# Designing a nanobody against FlgA

The target is the flagella basal body P-ring formation protein FlgA from Rhodobacterales.

Target sequence: MQRLVLLCLAAFLAAPPARAGTVVPARPIRGQSILTAGDLTLSDADTPGALSSIEEAVGKEAKVTLYTGRPILVNQIGEPALVERNQLVRMTYADGRLSITAEGRALDRAGVGEEVRVMNLTSRQVVTGQVTPRGGVMVAR

Starting nanobody, numbered sequentially along the chain: DVQLQESGGGLVQAGGSLRLSCAASGSVSDFLLMGWWRQAPGKEREFVARIHGGENTFLADSVKGRFTISIDSAENTLALQMNRLKPEDTAVYYCFAYDGTAYWGQGTQVTVSS

Here is the predicted structure of the unmutated complex.
Amino acid sequence: MQRLVLLCLAAFLAAPPARAGTVVPARPIRGQSILTAGDLTLSDADTPGALSSIEEAVGKEAKVTLYTGRPILVNQIGEPALVERNQLVRMTYADGRLSITAEGRALDRAGVGEEVRVMNLTSRQVVTGQVTPRGGVMVAR
Amino acid sequence: DVQLQESGGGLVQAGGSLRLSCAASGSVSDFLLMGWWRQAPGKEREFVARIHGGENTFLADSVKGRFTISIDSAENTLALQMNRLKPEDTAVYYCFAYDGTAYWGQGTQVTVSS
């Protein structure tokens, strides 16, 4: 009676297509680590604000420690750091036609396009700017 | 479709030196950031050194003063000069490049014996 065996095998072959899930760590990931594909897996959890694509997470930096099996939120990852906390950076203040540079000390770790707080070493004022592709800080206001 | 290939790993005694190279299939000047990460057995991959804008460098505290990162534009390679090596520097060293997408090399083993 080989027909019962064939039905069991057909059920195995009819696996549903994989769908996009929620990205979770496969192991604990320390903050400031660069995410790799081997660190990540998919879960069926549906969490608002969570990543759904392993490809989008690979190469990003963990901003906080990420725990095995917990959904990774979009705000918990970001660009790889170009600026370290306490690093000296060039600040550029631009207002239309005028561009003024100053030396500052970064108060945050940040990657390209991300906001960073910087203390202006001359004025001692703390301002928020944006990390440039060259590792400086652009202050628009 | 960027390919990265590391070379220059090997076995060296403590106090010795090695120079790692990373060949890129694209122009090294086109990346926002290039660098080196390393992974020891049973540990997560950790930062070693990075370079951006072709000249701005940053090194992990554990390697400052011993390692130097540079780009050789003529060879189109990223380099890591490692001096005064210690057993704790033993790891697989990975070349990394980033242009909005992350690219990793396959890794090169560095083993430092006492």

Every structure and every effect on binding described here is a computed prediction, and none has been measured.

## The loops around target Leu82 and Pro133

Variant 1 gives the nanobody methionine in place of Leu32 in CDR1 and glutamine in place of Gly100 in CDR3. It is predicted to be highly deleterious relative to the starting design, which serves as the reference, meaning the best design so far. Leu32 rests against target Pro133, while Gly100 only grazes target Lys60. The variant cannot be placed reliably on FlgA, so its contacts are unknown and neither swap can be singled out.

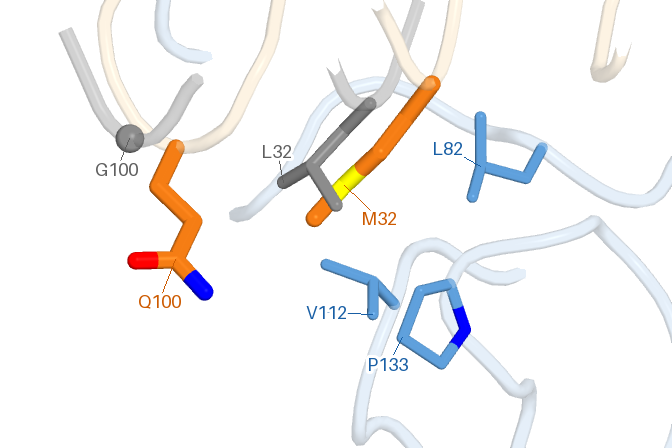
Methionine in place of Leu32 and glutamine in place of Gly100, with old side chains gray, new ones orange, and target Leu82, Val112 and Pro133 blue. Each close-up shows one of several predicted models, with close polar atoms joined by dashes; only those that persist from model to model count as bonds in the text.

Variant 2 has valine in place of Arg50 and tyrosine in place of His52, both in CDR2. The calculation strongly disfavors it. Arg50 forms a salt bridge with target Glu84 and a hydrogen bond to the backbone of target Ala81. His52 lies against target Leu82 and bonds to the backbone of target Arg134. No dependable complex emerges, but valine can make neither of arginine's polar interactions, which is a plausible cause.

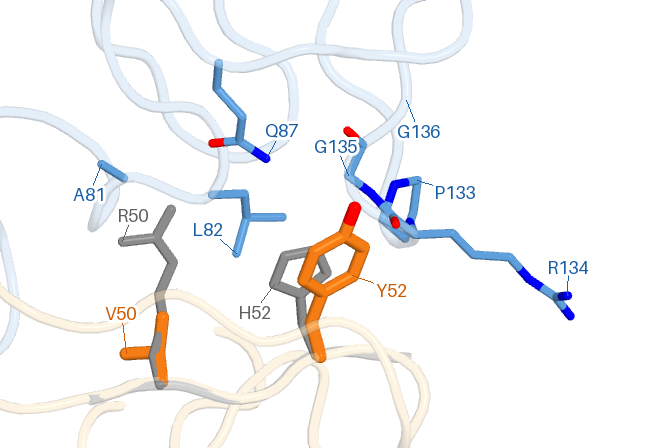
Valine in place of Arg50 and tyrosine in place of His52, overlaid on the earlier pose near target Ala81, Leu82 and Arg134.

Variant 3 puts serine in place of Asp30 and tyrosine in place of Leu32 in CDR1. The pair is predicted to improve binding, and this becomes the reference. Neither residue at position 30 makes a lasting contact. The larger tyrosine keeps the contact with target Pro133 and extends to target Val112, although binder His52 loses its bond to target Arg134. Broader nonpolar packing may explain the gain, but serine could also contribute.

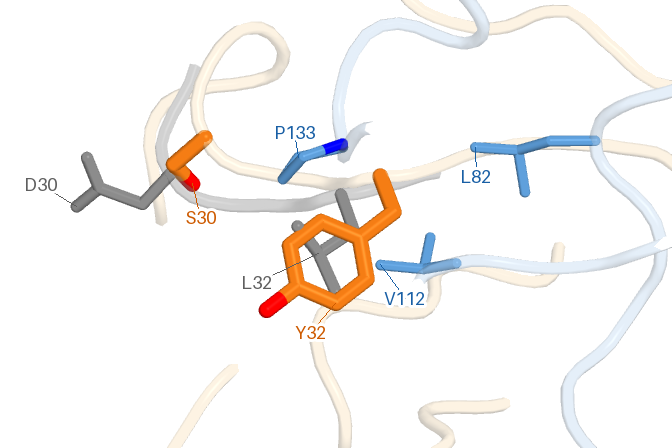
Serine in place of Asp30 and tyrosine in place of Leu32, with target Leu82, Val112 and Pro133.

## The face spanning target Ile34, Pro80 and Leu82

Variant 4 carries phenylalanine in place of Leu33 in CDR1 and tryptophan in place of Tyr98 in CDR3. It is predicted to weaken binding greatly. In the reference, Leu33 sits against target Pro80 and Leu82. Tyr98 hydrogen bonds to target Lys60 and Glu79 while leaning on target Glu79 and Pro80. The variant's position is uncertain, so crowding by larger rings and loss of the tyrosine hydroxyl remain possible explanations only.

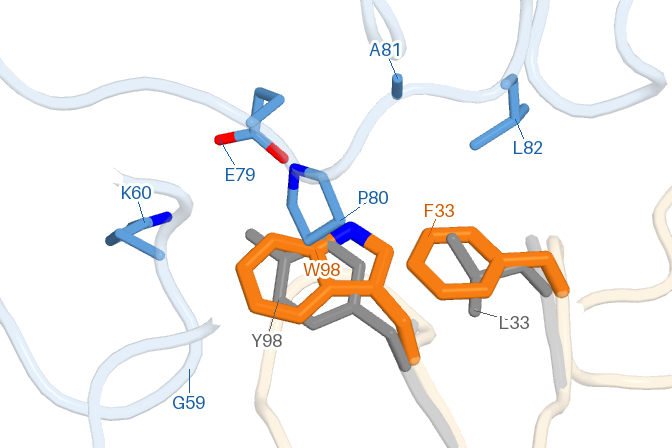
Phenylalanine in place of Leu33 and tryptophan in place of Tyr98, overlaid on the earlier pose near target Lys60, Glu79, Pro80 and Leu82.

Variant 5, with glutamine in place of Gly53 in CDR2 and methionine in place of Phe96 in CDR3, is predicted to be severely damaging. Gly53 lightly brushes target Arg134, and Phe96 covers target Ile34. No convincing arrangement is found after the swaps. The loop may need glycine's small size and backbone freedom, or the isoleucine may suit a flat ring better than a flexible chain.

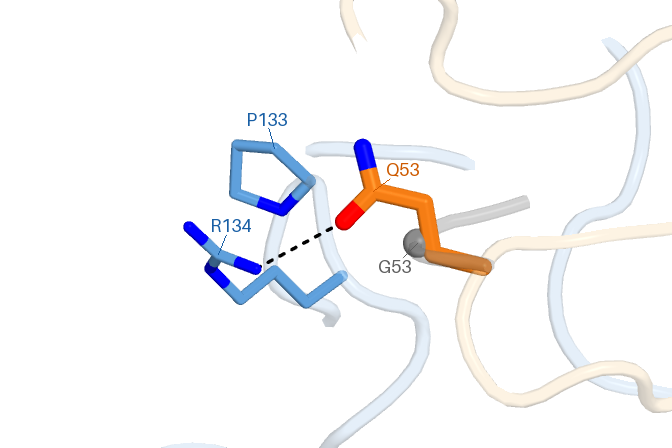
Glutamine in place of Gly53, beside target Pro133 and Arg134.

Variant 6 has tyrosine in place of His52 in CDR2 and glycine in place of Thr101 in CDR3. The change is predicted to be about neutral, so the reference stays. His52 now touches target Leu82 and hydrogen bonds to its backbone. Tyrosine does both, and also reaches target Gly135 and bonds to target Gln87. Position 101 has no steady partner either way, while binder Leu33 loses target Pro80. Since Tyr52 is tolerated here, suspicion in variant 2 falls mainly on Val50, although the backgrounds differ.

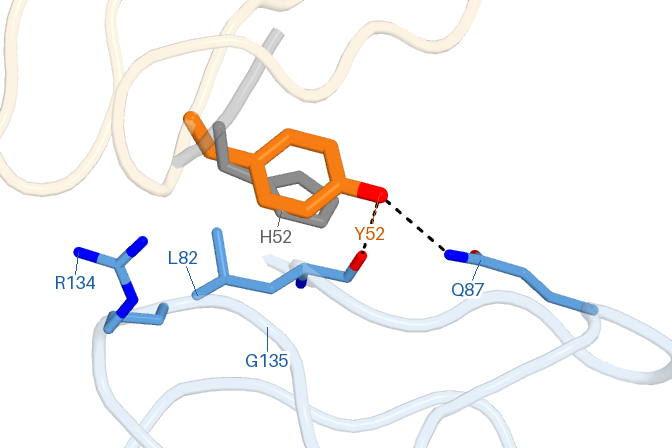
Tyrosine in place of His52, among target Leu82, Gln87, Arg134 and Gly135.

Variant 7 introduces isoleucine in place of Tyr32 and lysine in place of Leu33. These CDR1 swaps are predicted to impair binding sharply. Together, the old side chains cover a nonpolar patch formed by target Pro80, Leu82, Val112 and Pro133. The new contacts cannot be assigned with confidence, but burying lysine's charge against this patch would probably be costly.

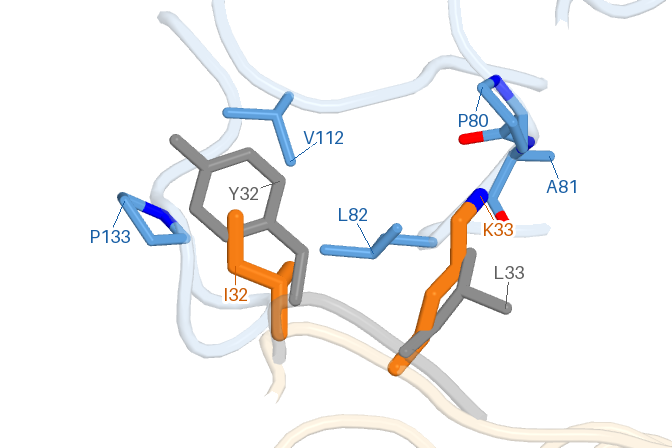
Isoleucine in place of Tyr32 and lysine in place of Leu33, overlaid on the earlier pose near target Pro80, Leu82, Val112 and Pro133.

Variant 8 combines leucine in place of Tyr32 with lysine in place of Phe58 in CDR2. It is heavily disfavored by the calculation. Tyr32 meets target Val112 and Pro133, and Phe58 lies against target Glu84. A lysine might seem a natural partner for that glutamate, yet no trustworthy complex results. Because the starting design accommodates Leu32, the lysine is the likelier cause.

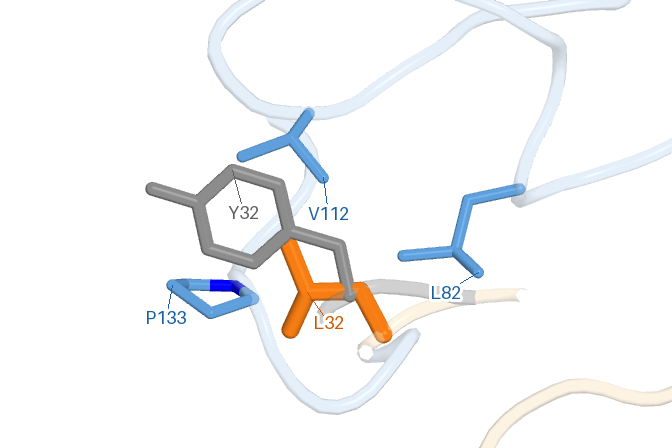
Leucine in place of Tyr32, facing target Leu82, Val112 and Pro133.

## CDR2 opposite target Ala81 and Glu84

Variant 9 has histidine in place of Arg50 and valine in place of Phe58. It is predicted to weaken binding and is set aside. The shorter histidine hardly reaches target Ala81 and Glu84, giving up arginine's hydrogen bond and salt bridge. Valine still touches target Glu84, and binder Leu33 loses target Pro80. The missing polar interactions offer the simplest explanation.

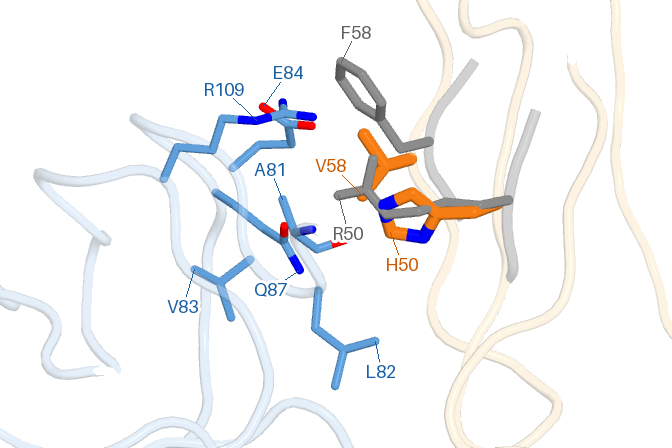
Histidine in place of Arg50 and valine in place of Phe58, with target Ala81, Glu84 and Arg109.

Variant 10 has lysine in place of Arg50 and asparagine in place of His52. It is predicted to be highly advantageous, and both swaps enter the reference. Lysine preserves the bond to the target Ala81 backbone and the salt bridge with target Glu84, without arginine's close packing on either. Like arginine, it sits near the positive charge of target Arg109. Asparagine retains histidine's packing and backbone bond at target Leu82. Smaller side chains may fit more easily, but such similar contacts do not explain so large a gain.

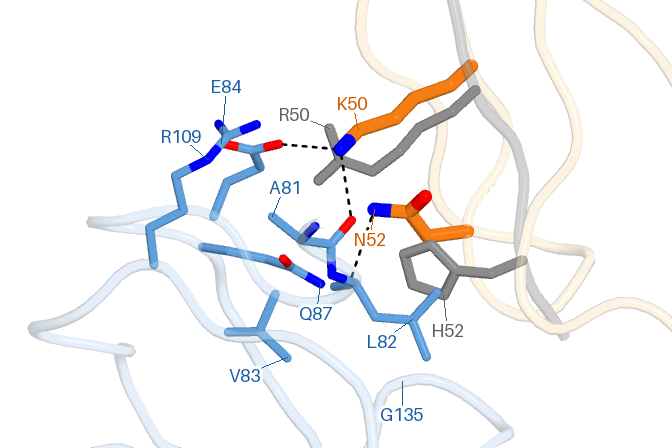
Lysine in place of Arg50 and asparagine in place of His52, with target Ala81, Leu82, Glu84 and Arg109.

## Target Arg134 and the surrounding interface

Variant 11 puts leucine in place of Tyr32 and aspartate in place of Gly54 in CDR2. The combination is predicted to strengthen binding and becomes the reference. Leucine touches target Leu82, Val112 and Pro133, just as tyrosine does in variant 10. Whereas Gly54 has no stable partner, aspartate lies against target Arg134, forming a salt bridge and a hydrogen bond between the two backbones. Binder Gly53 also gains hydrogen bonds to that arginine.

Elsewhere in the binder, Lys50 settles against target Glu84, Asn52 stops packing against target Leu82, and Phe58 loses a contact with target Gln87. The new hold on target Arg134 probably supplies the benefit, although aspartate is not tested alone.

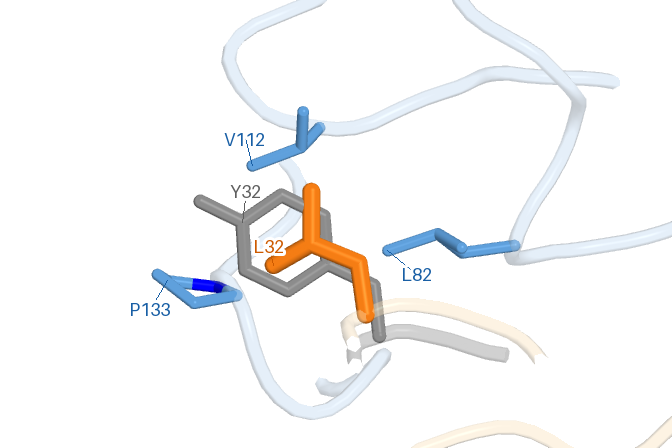
Leucine in place of Tyr32, beside target Leu82, Val112 and Pro133.

Variant 12, with tryptophan in place of Asp54 and glutamate in place of Gly100 in CDR3, is predicted to be strongly deleterious. Tryptophan keeps the backbone bond and spreads over target Arg90, Arg134 and Gly135, but cannot form the salt bridge. Gly100 skims target Lys60, whereas glutamate finds no lasting partner despite its complementary charge. The lost ion pair, the loss of glycine's flexibility, or both could be responsible.

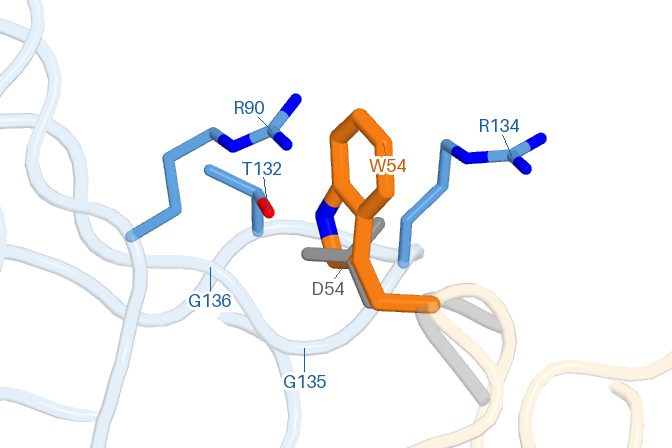
Tryptophan in place of Asp54, near target Arg90, Arg134 and Gly135.

Variant 13 carries valine in place of Leu33 in CDR1 and glutamine in place of Ala102 in CDR3. The calculation disfavors it by a wide margin. Leu33 presses on target Leu82, and Ala102 just reaches target Gly59. Valine may be too short or glutamine too bulky, but the modelled complex is too uncertain to decide.

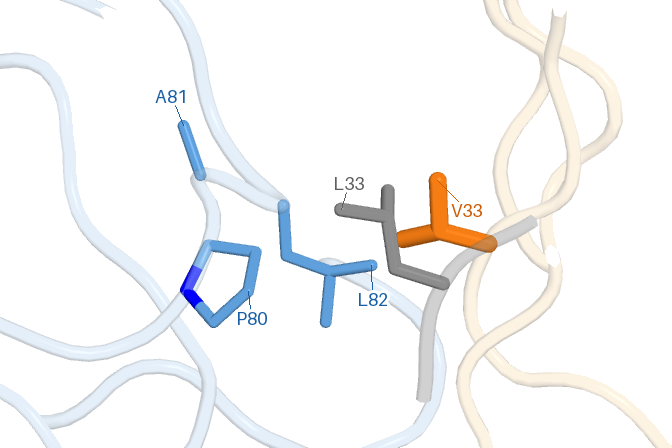
Valine in place of Leu33, near target Pro80, Ala81 and Leu82.

Variant 14 has phenylalanine in place of Asp54 and methionine in place of Phe58. These CDR2 swaps are predicted to impair binding. The new ring contacts target Arg90, Arg134, Gly135 and Gly136, and the backbone bond survives, while methionine maintains the contact with target Glu84. As in variant 12, wider packing comes at the expense of the salt bridge, suggesting that charge matters more than bulk at position 54.

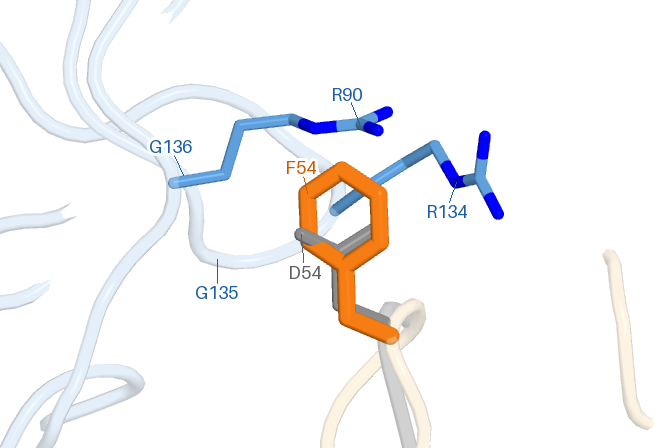
Phenylalanine in place of Asp54, with target Arg90, Arg134, Gly135 and Gly136.

Variant 15 introduces arginine in place of Lys50 in CDR2 and arginine in place of Ala102 in CDR3. It is predicted to be very damaging. Lys50 links target Ala81 and Glu84, and Ala102 makes only glancing contact with target Gly59. The variant has no well-defined position on FlgA. Earlier references do adopt one with Arg50, so the large, charged Arg102 may be at fault, although undoing part of variant 10 could add to the cost.

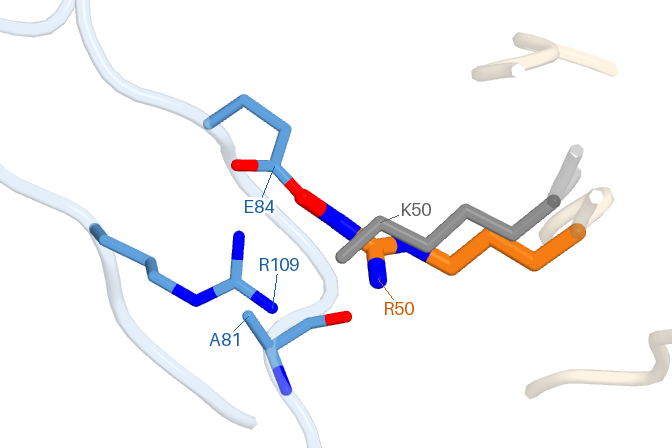
Arginine in place of Lys50, near target Ala81, Glu84 and Arg109.

## The whole interface

Variant 11 is the best design overall, with a confidently modelled interface and predicted binding far better than at the start. It carries serine in place of Asp30, lysine in place of Arg50, asparagine in place of His52 and aspartate in place of Gly54. Position 32 has returned to leucine.

Final sequence: DVQLQESGGGLVQAGGSLRLSCAASGSVSSFLLMGWWRQAPGKEREFVAKINGDENTFLADSVKGRFTISIDSAENTLALQMNRLKPEDTAVYYCFAYDGTAYWGQGTQVTVSS

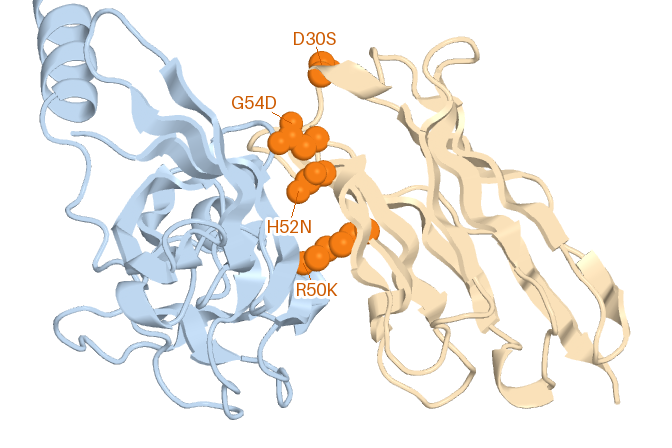
The final complex, with FlgA pale blue, the nanobody pale orange, and side chains that differ from the start as orange spheres.

## What FlgA wants from a binder

The predictions favor a polar CDR2 that matches the target's charges and exposed backbone. Binder Lys50 reaches target Glu84 and the Ala81 backbone, Asn52 bonds to the target Leu82 backbone, and Gly53 and the acidic Asp54 hold target Arg134.

They also favor nonpolar and aromatic support. Binder Leu32 and Leu33 together cover target Leu82, Val112 and Pro133, with tyrosine also accepted at position 32. Phe96 and framework residues Trp37 and Trp104 gather on target Ile34. Phe58 rests on target Glu84, and Tyr98 hydrogen bonds to target Lys60 and Glu79.

Because every variant contains two swaps, the cautions are inferences. The predictions argue against short side chains at binder position 50, aromatic rings instead of aspartate at 54, and larger residues at 53, 100 or 102. Every variant replacing Leu33, Phe58, Phe96 or Tyr98 is also disfavored. On this surface, a well-placed charge or hydrogen bond appears to be worth more than extra bulk.